# Fitting a nanobody to a rust fungus helicase

The target, a helicase ATP-binding domain-containing protein from Puccinia coronata f. sp. avenae (possibly one domain of it): MGLGKTLTTLALILKTSHQARDFGDSPPPFENTSRCGATLVICPKATLTNWEHEITTHFAKNSIPYSIFYGRGRDRIPKETLKSSMVVLTSYDLIGTSGNPLHTKQNTIESLNMEWYRIVLDEAQ

The starting nanobody: DVQLQESGGGLVQAGGSLRLSCAASGSVSLGYTSGWWRQAPGKEREFVARIQRGEPPRLADSVKGRFTISIDSAENTLALQMNRLKPEDTAVYYCFAINNRIYWGQGTQVTVSS

Backbone model:
Amino acid sequence: MGLGKTLTTLALILKTSHQARDFGDSPPPFENTSRCGATLVICPKATLTNWEHEITTHFAKNSIPYSIFYGRGRDRIPKETLKSSMVVLTSYDLIGTSGNPLHTKQNTIESLNMEWYRIVLDEAQ
Amino acid sequence: DVQLQESGGGLVQAGGSLRLSCAASGSVSLGYTSGWWRQAPGKEREFVARIQRGEPPRLADSVKGRFTISIDSAENTLALQMNRLKPEDTAVYYCFAINNRIYWGQGTQVTVSS
């Protein structure tokens, strides 16, 4: 587990929060798209809770608003909730046109049709 | 409509080599961040390798020293050279590209027989 890199990444996200908000408030480049000021973190399924733990343990309450885009309930997350987040956590299984085999009719990251301020890959093994 | 297309997969004996290629079409740029993920049957997709602008290439520990990743900017293609293949490398390999969006190919099968 890349323990120090999670904290370093979260600190960077906080440091750049003004630029991220400006990006999210800017007009989208295409019709039917939207911009999201959140940092999208793509990680292995097993490490989602580690990111959540790091946010809640090492940062002041509510200083890093976040959403988890994972599981069957992800379709109920309004786009405005994602756009108001500083961090959106998801897994590699939610990326791609084929989607997760267990959730073939549900949204993937691509189907949201969003441009993200930053996309971070958690490359942990 | 597919924005990334993988090719070069196939059946190879252990110890052999394969070169995967990923062609990016239209407005998709490989120049910011691009790379490869793989998924073996019954397992989660896992990171294999990526190139990120301004940083050295990064490879998963399980493939370091055996795999090499490169971009041909003129051809707008991404390559994964896979040497000394092991049966554990058997998987579907997916290329990806990241701009302000993430793009993902349909995958190419690599099967390594012992």

The site centres on the target's hydrophobic Tyr92, Ile95, Ile119 and Leu121, which meet the nanobody's framework and CDR3 loop. CDR3 also hydrogen-bonds to the backbone of target Trp116, while CDR2 pairs with target Glu123. Residues are numbered sequentially along each chain, without an antibody scheme. Every structure and outcome here is predicted, and none is measured.

## CDR3 and its surroundings

What happens with Asn99Gln and Ile102His in CDR3? Predicted affinity decreases sharply, so the starting design remains the baseline. Asn99 only grazes target Ile119, whereas Ile102 rests on target Ile95. Polar histidine may suit that hydrophobic neighbour poorly, but the variant has no reliable pose to check.

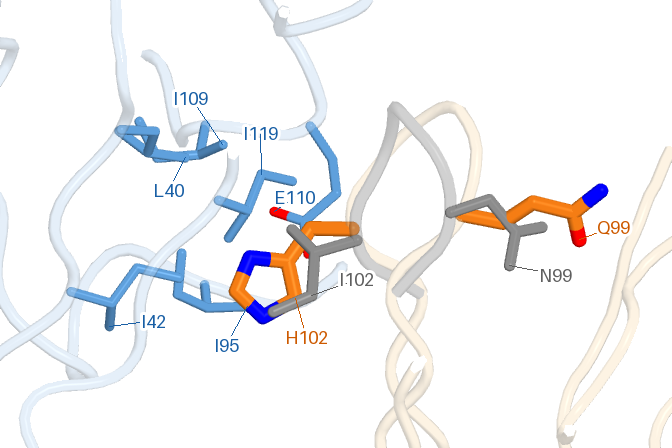
Ile102His and Asn99Gln overlaid on the earlier pose near target Ile95 and Ile119, with old side chains gray, new ones orange and target residues blue. These views use one predicted model apiece and draw its polar contacts as dashes; the description keeps to bonds found in a majority of the models.

How do Asn99Gly and Asn100Thr fare? The pair is inferior by the score. Asn100 lies against target Phe23 and Glu115 and hydrogen-bonds to the Trp116 backbone. Branched threonine beside flexible glycine might unsettle this arrangement, though the new pose is uncertain.

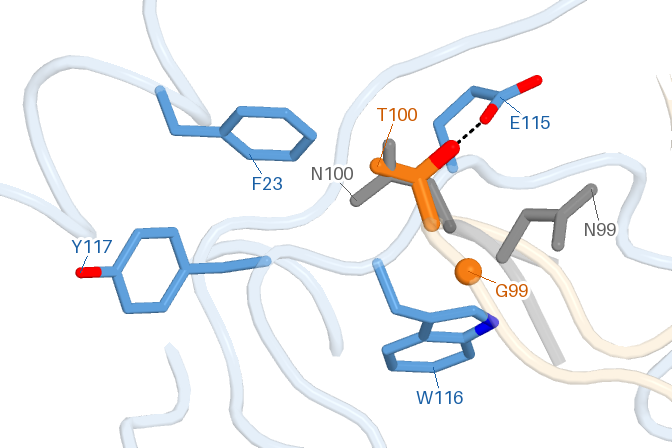
Asn100Thr and Asn99Gly near target Phe23, Glu115 and Trp116.

What if Asn100Thr comes with Arg101Leu instead? This is expected to be a much weaker binder. Arg101 touches target Glu115 and hydrogen-bonds to Asn113, a bond that leucine's side chain cannot make. Without a dependable pose, neither mutation can be singled out.

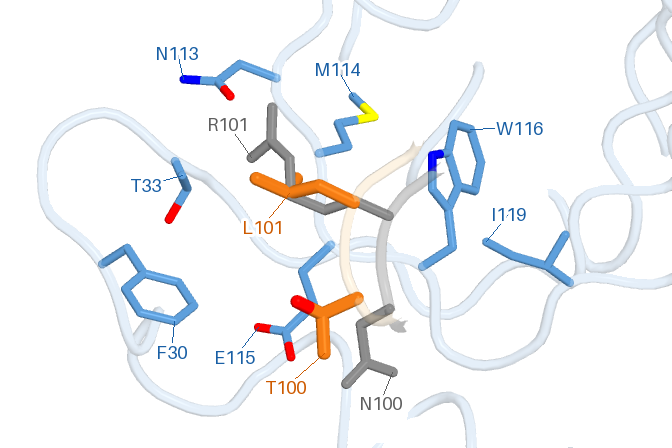
Asn100Thr and Arg101Leu near target Asn113, Glu115 and Trp116.

What follows from Arg50Gln in CDR2 with Phe96Trp in CDR3? Predicted affinity decreases steeply. Neutral glutamine cannot keep Arg50's salt bridge to target Glu123, and tryptophan may crowd the spot where Phe96 meets target Leu121. The variant cannot be placed with confidence.

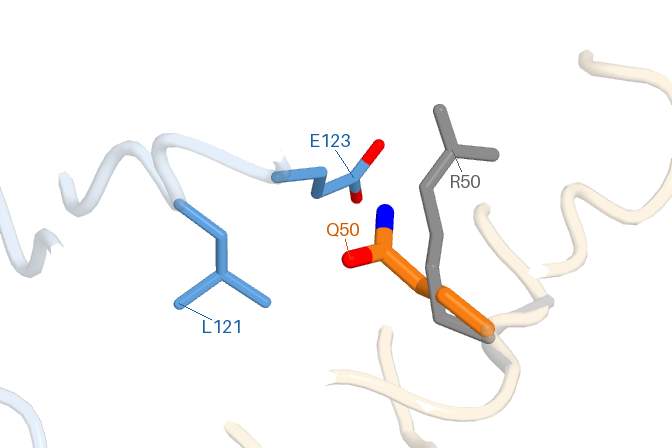
Arg50Gln overlaid on the earlier pose near target Leu121 and Glu123.

How does the loop respond to Asn100Gly, Arg101Ser and Ile102Pro together? The result is expected to be a much stronger binder and becomes the baseline. Gly100 keeps the backbone bond to target Trp116, and Ser101 gives up arginine's bond to target Asn113. Where Ile102 met only Ile95, Pro102 nestles among target Leu40, Ile42, Ile95 and Ile109.

Binder Tyr103 also reaches target Glu110, and binder Trp104 reaches target Tyr92, although some framework contacts with target Ile95 and Gly96 disappear. The smaller residues plausibly let the loop seat its proline in a hydrophobic patch, but the three mutations share the credit.

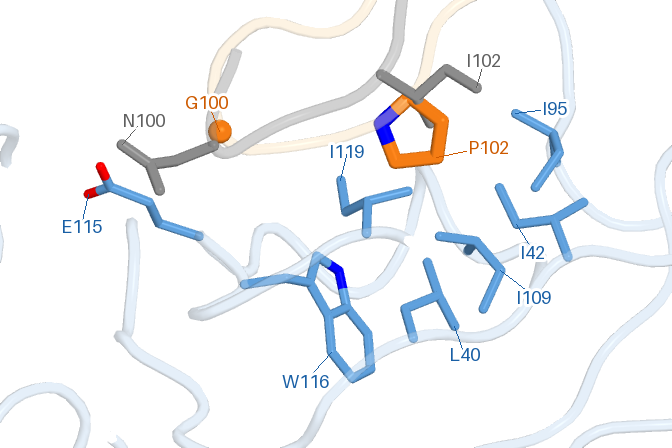
Ile102Pro and Asn100Gly near target Leu40, Ile42, Ile95, Ile109 and Trp116.

## Around CDR2 and target Glu123

Where do Arg58Tyr and Gly100Ser lead? Predicted affinity decreases. Ser100 keeps the backbone bond and adds contact with target Glu115, but Tyr58 merely brushes target Glu123, with which arginine forms a salt bridge. Either the lost charge or the added side chain could be responsible.

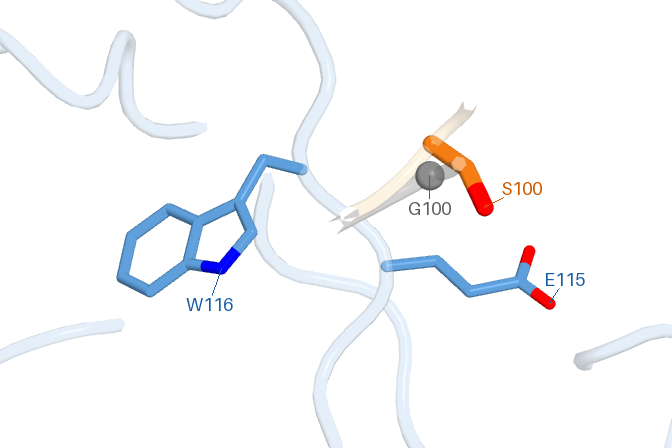
Gly100Ser beside target Glu115 and Trp116.

What about Arg58Lys with Leu59Ile? Predicted affinity is essentially unchanged, and the baseline stays. Lysine preserves the positive charge and the salt bridge to target Glu123, while neither residue at 59 makes a lasting target contact.

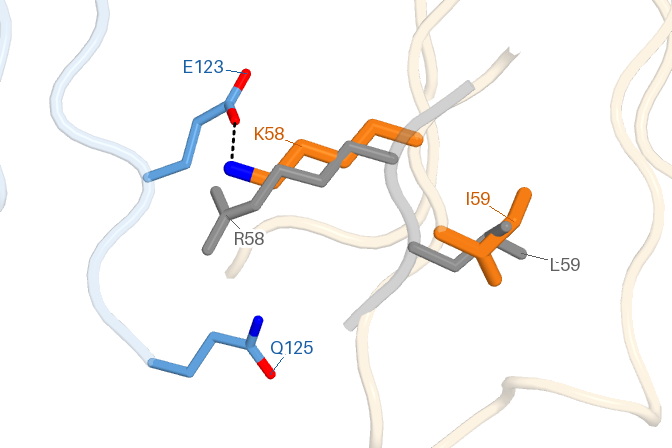
Arg58Lys and Leu59Ile with target Glu123 and Gln125.

And Arg58Lys with Phe96Leu? This pair is superior by the score and is carried forward. Lys58 still pairs with target Glu123, despite lying near the positive target Lys5, and Leu96 takes over phenylalanine's contact with target Leu121. The previous step points toward leucine as the useful change, perhaps because it fits more easily, though it is never tested alone.

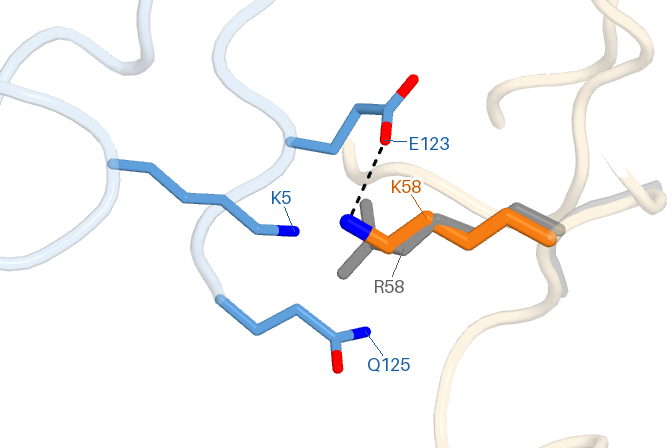
Arg58Lys with target Lys5, Glu123 and Gln125.

## CDR3 along the target's strands

What do Ile98Met and Ser101Met bring? The variant is expected to be a weaker binder. Met98 reaches target Leu121 as well as Ile119, and Met101 leans on target Asn113 and Met114, where serine makes only glancing contacts. These added contacts do not explain the decline.

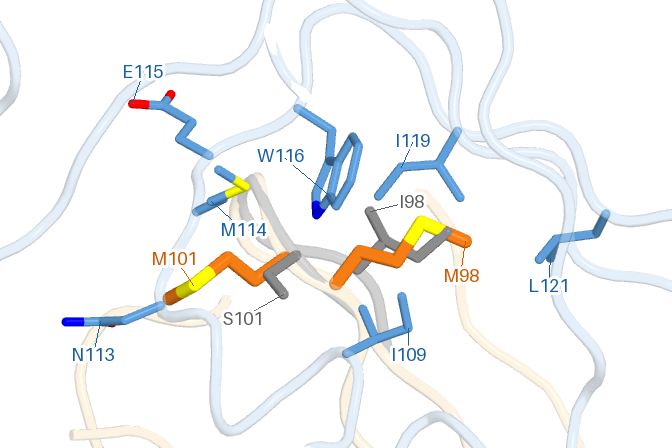
Ser101Met and Ile98Met near target Asn113, Met114, Ile119 and Leu121.

How about Ile98Leu with Gly100Ile? It is inferior to the baseline by the score. Leu98 adds target Leu121, and Ile100 adds target Glu115 while keeping the Trp116 bond. New contacts also form with target Gly96 and Ser98. Any cost may lie in loop shape, since glycine allows backbone angles that isoleucine resists.

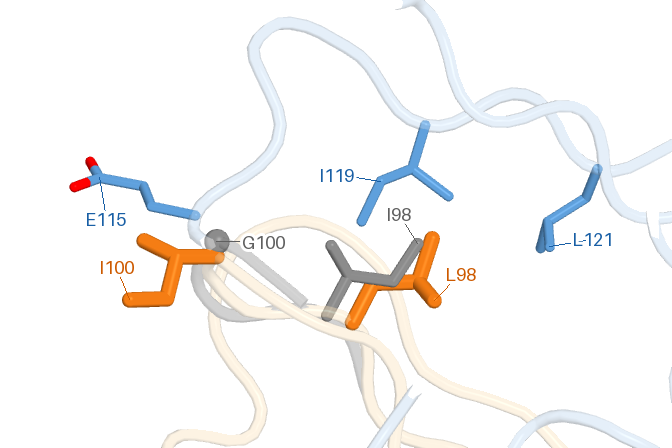
Gly100Ile and Ile98Leu near target Glu115, Ile119 and Leu121.

What comes of Pro56Ser in CDR2 with Asn99Arg in CDR3? Predicted affinity increases, and both join the baseline. Position 56 has no steady target contact before or after, and Arg99 only skims target Phe30. Elsewhere, binder Arg45 gains a hydrogen bond to the backbone of target Ser98, and binder Tyr94 settles against target Ser98 and Gly99. The benefit may therefore be indirect.

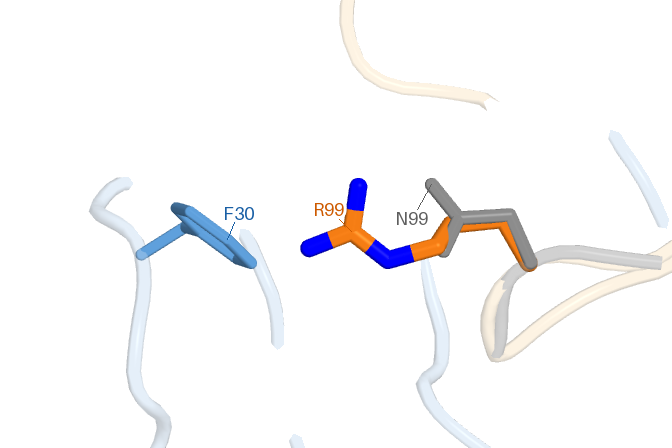
Asn99Arg near target Phe30.

What is the effect of Leu96Phe with Gly100Thr? Predicted affinity decreases greatly. Phe96 still meets target Leu121, and Thr100 keeps the Trp116 bond while touching target Glu115. However, binder Trp37 loses target Leu121, and binder Arg45 and Tyr94 yield target Ser98 to other framework residues. The extra bulk may disturb how the framework sits.

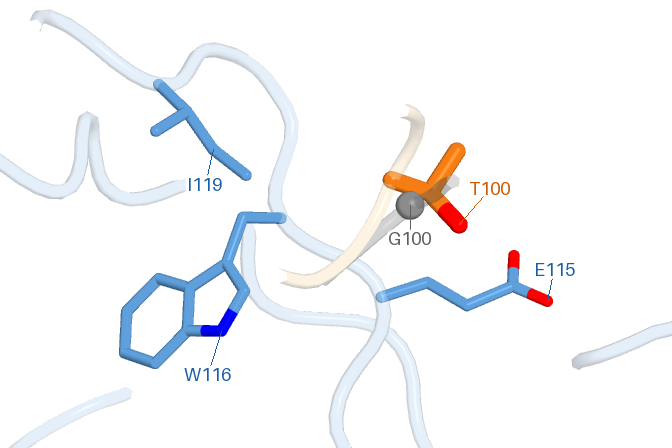
Gly100Thr near target Glu115, Trp116 and Ile119.

What if Leu96Phe is paired with Arg99Leu? This is expected to be a weaker binder. Leu99 drops the faint contact with target Phe30. Phe96 touches target Leu121, but binder Trp37 again loses it, suggesting that leucine at 96 leaves more room for its neighbour.

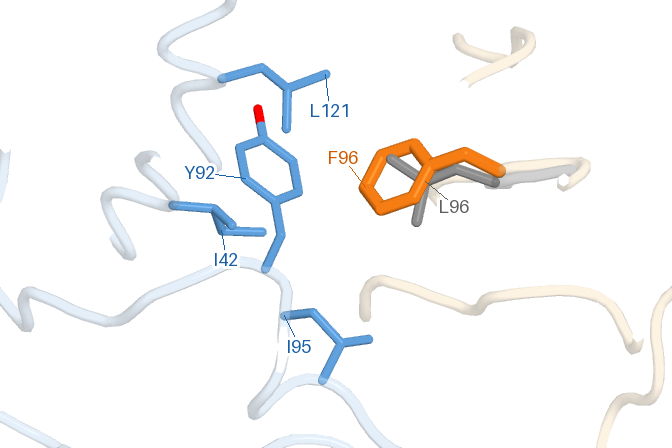
Leu96Phe near target Tyr92, Ile95 and Leu121.

## The CDR3 tip and flanks

How do Pro102Gly and Tyr103Phe compare with the baseline? They are far inferior by the score. Glycine loses proline's packing against target Leu40 and Ile42 and scarcely reaches Ile95 and Ile109. Phe103 retains target Glu110 and adds Ser98. The pose shifts, and binder Glu44 leaves target Pro44 and Lys45, which fits the idea that proline anchors the loop.

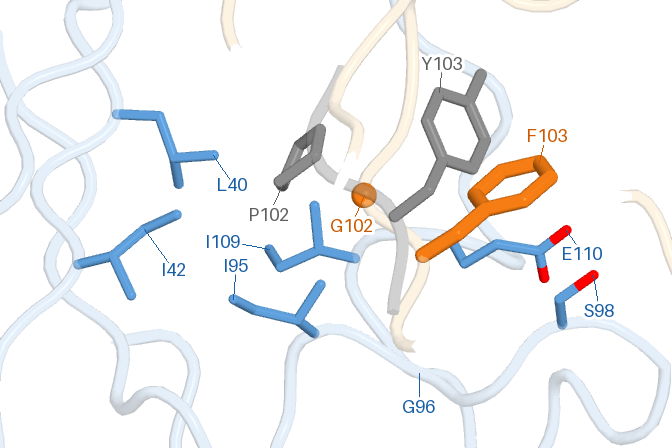
Pro102Gly and Tyr103Phe near target Leu40, Ile42, Ile95, Ile109 and Glu110.

What does Ser101Arg do alongside Leu96Phe? Predicted affinity decreases. Arg101 gains a hydrogen bond to target Asn113 and a salt bridge to Glu115, and Phe96 retains target Leu121. Meanwhile, binder Arg45 and Tyr94 yield target Ser98 to binder Tyr103 and Trp104. That rearrangement, or phenylalanine itself, may outweigh the new bonds.

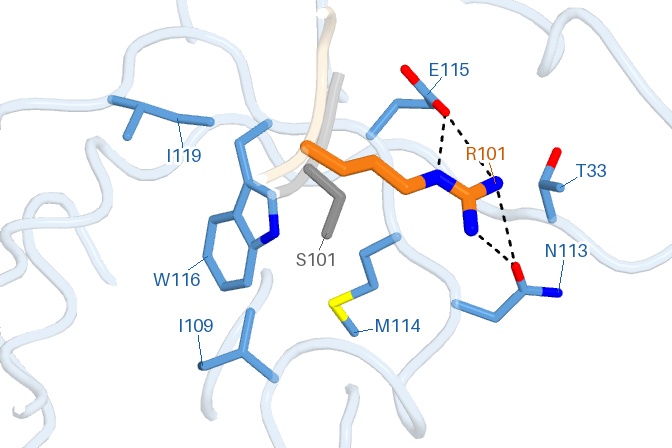
Ser101Arg near target Asn113, Met114 and Glu115.

Where do Arg99Tyr and Tyr103Phe leave the design? It is inferior by the score. Tyr99 loses the light touch on target Phe30, while Phe103 still meets target Glu110. Arginine's charge or the hydroxyl at 103 could matter, but the contacts explain little.

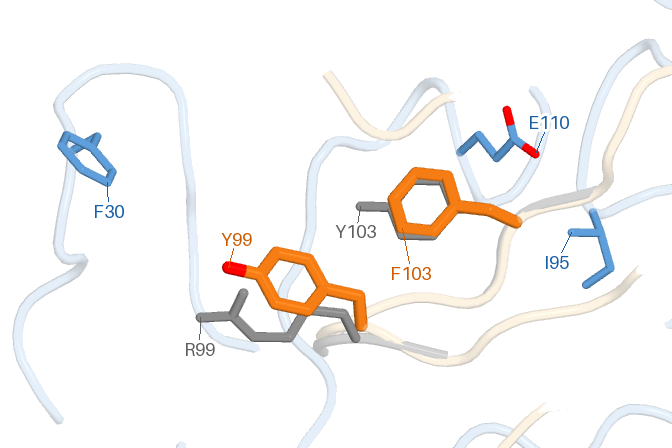
Tyr103Phe and Arg99Tyr with target Phe30, Ile95 and Glu110.

What results from Lys58Tyr, Gly100Val and Ser101Tyr? The variant is expected to be a far weaker binder, and its pose is unresolved. It removes a charge that pairs with target Glu123 and enlarges two small residues near target Trp116. Either change could contribute.

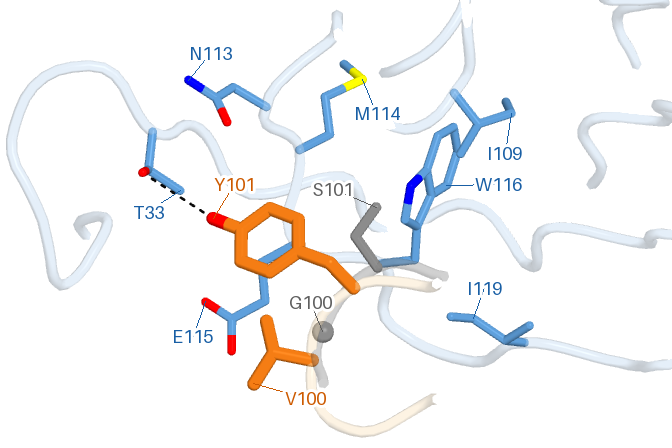
Ser101Tyr and Gly100Val near target Met114, Glu115 and Trp116.

## The whole interface

The best design carries Pro56Ser, Arg58Lys, Phe96Leu, Asn99Arg, Asn100Gly, Arg101Ser and Ile102Pro. Its interface is confidently modelled, and it is expected to be a much stronger binder than the start.

Its sequence: DVQLQESGGGLVQAGGSLRLSCAASGSVSLGYTSGWWRQAPGKEREFVARIQRGESPKLADSVKGRFTISIDSAENTLALQMNRLKPEDTAVYYCLAIRGSPYWGQGTQVTVSS

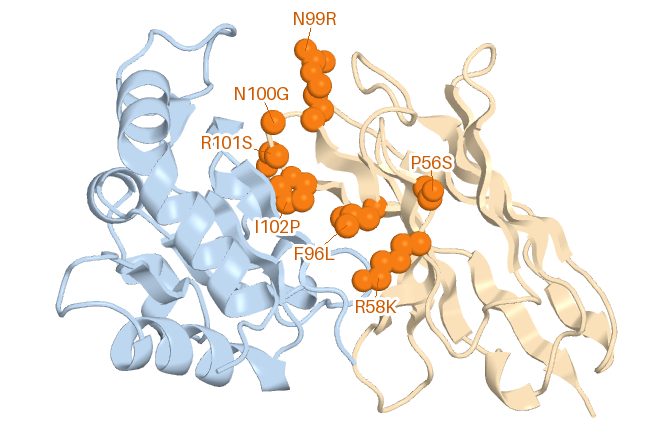
The final complex, with the target pale blue, the binder pale orange and side chains that differ from the start as orange spheres.

Against this target, the predictions favor compact hydrophobic side chains in CDR3: Pro102 among target Leu40, Ile42, Ile95 and Ile109, Leu96 against target Leu121, and Ile98 against target Ile119 and Leu121. They favor a small loop tip, with Ser101 beside a Gly100 that bonds to the backbone of target Trp116, and positive charges at binder positions 50 and 58 facing target Glu123.

Around this core, the preferred design keeps aromatic Trp37 and Trp104 on target Tyr92, Tyr103 on target Glu110, and Tyr94 on target Ser98 and Gly99. Its Ser56 and Arg99 are favored as a pair, for unclear reasons.

The predictions disfavor combinations that put an aromatic ring at 96, enlarge 100 or 101, replace Pro102 with glycine, or remove a positive charge facing target Glu123. At this site, extra contacts alone are a poor guide to predicted affinity.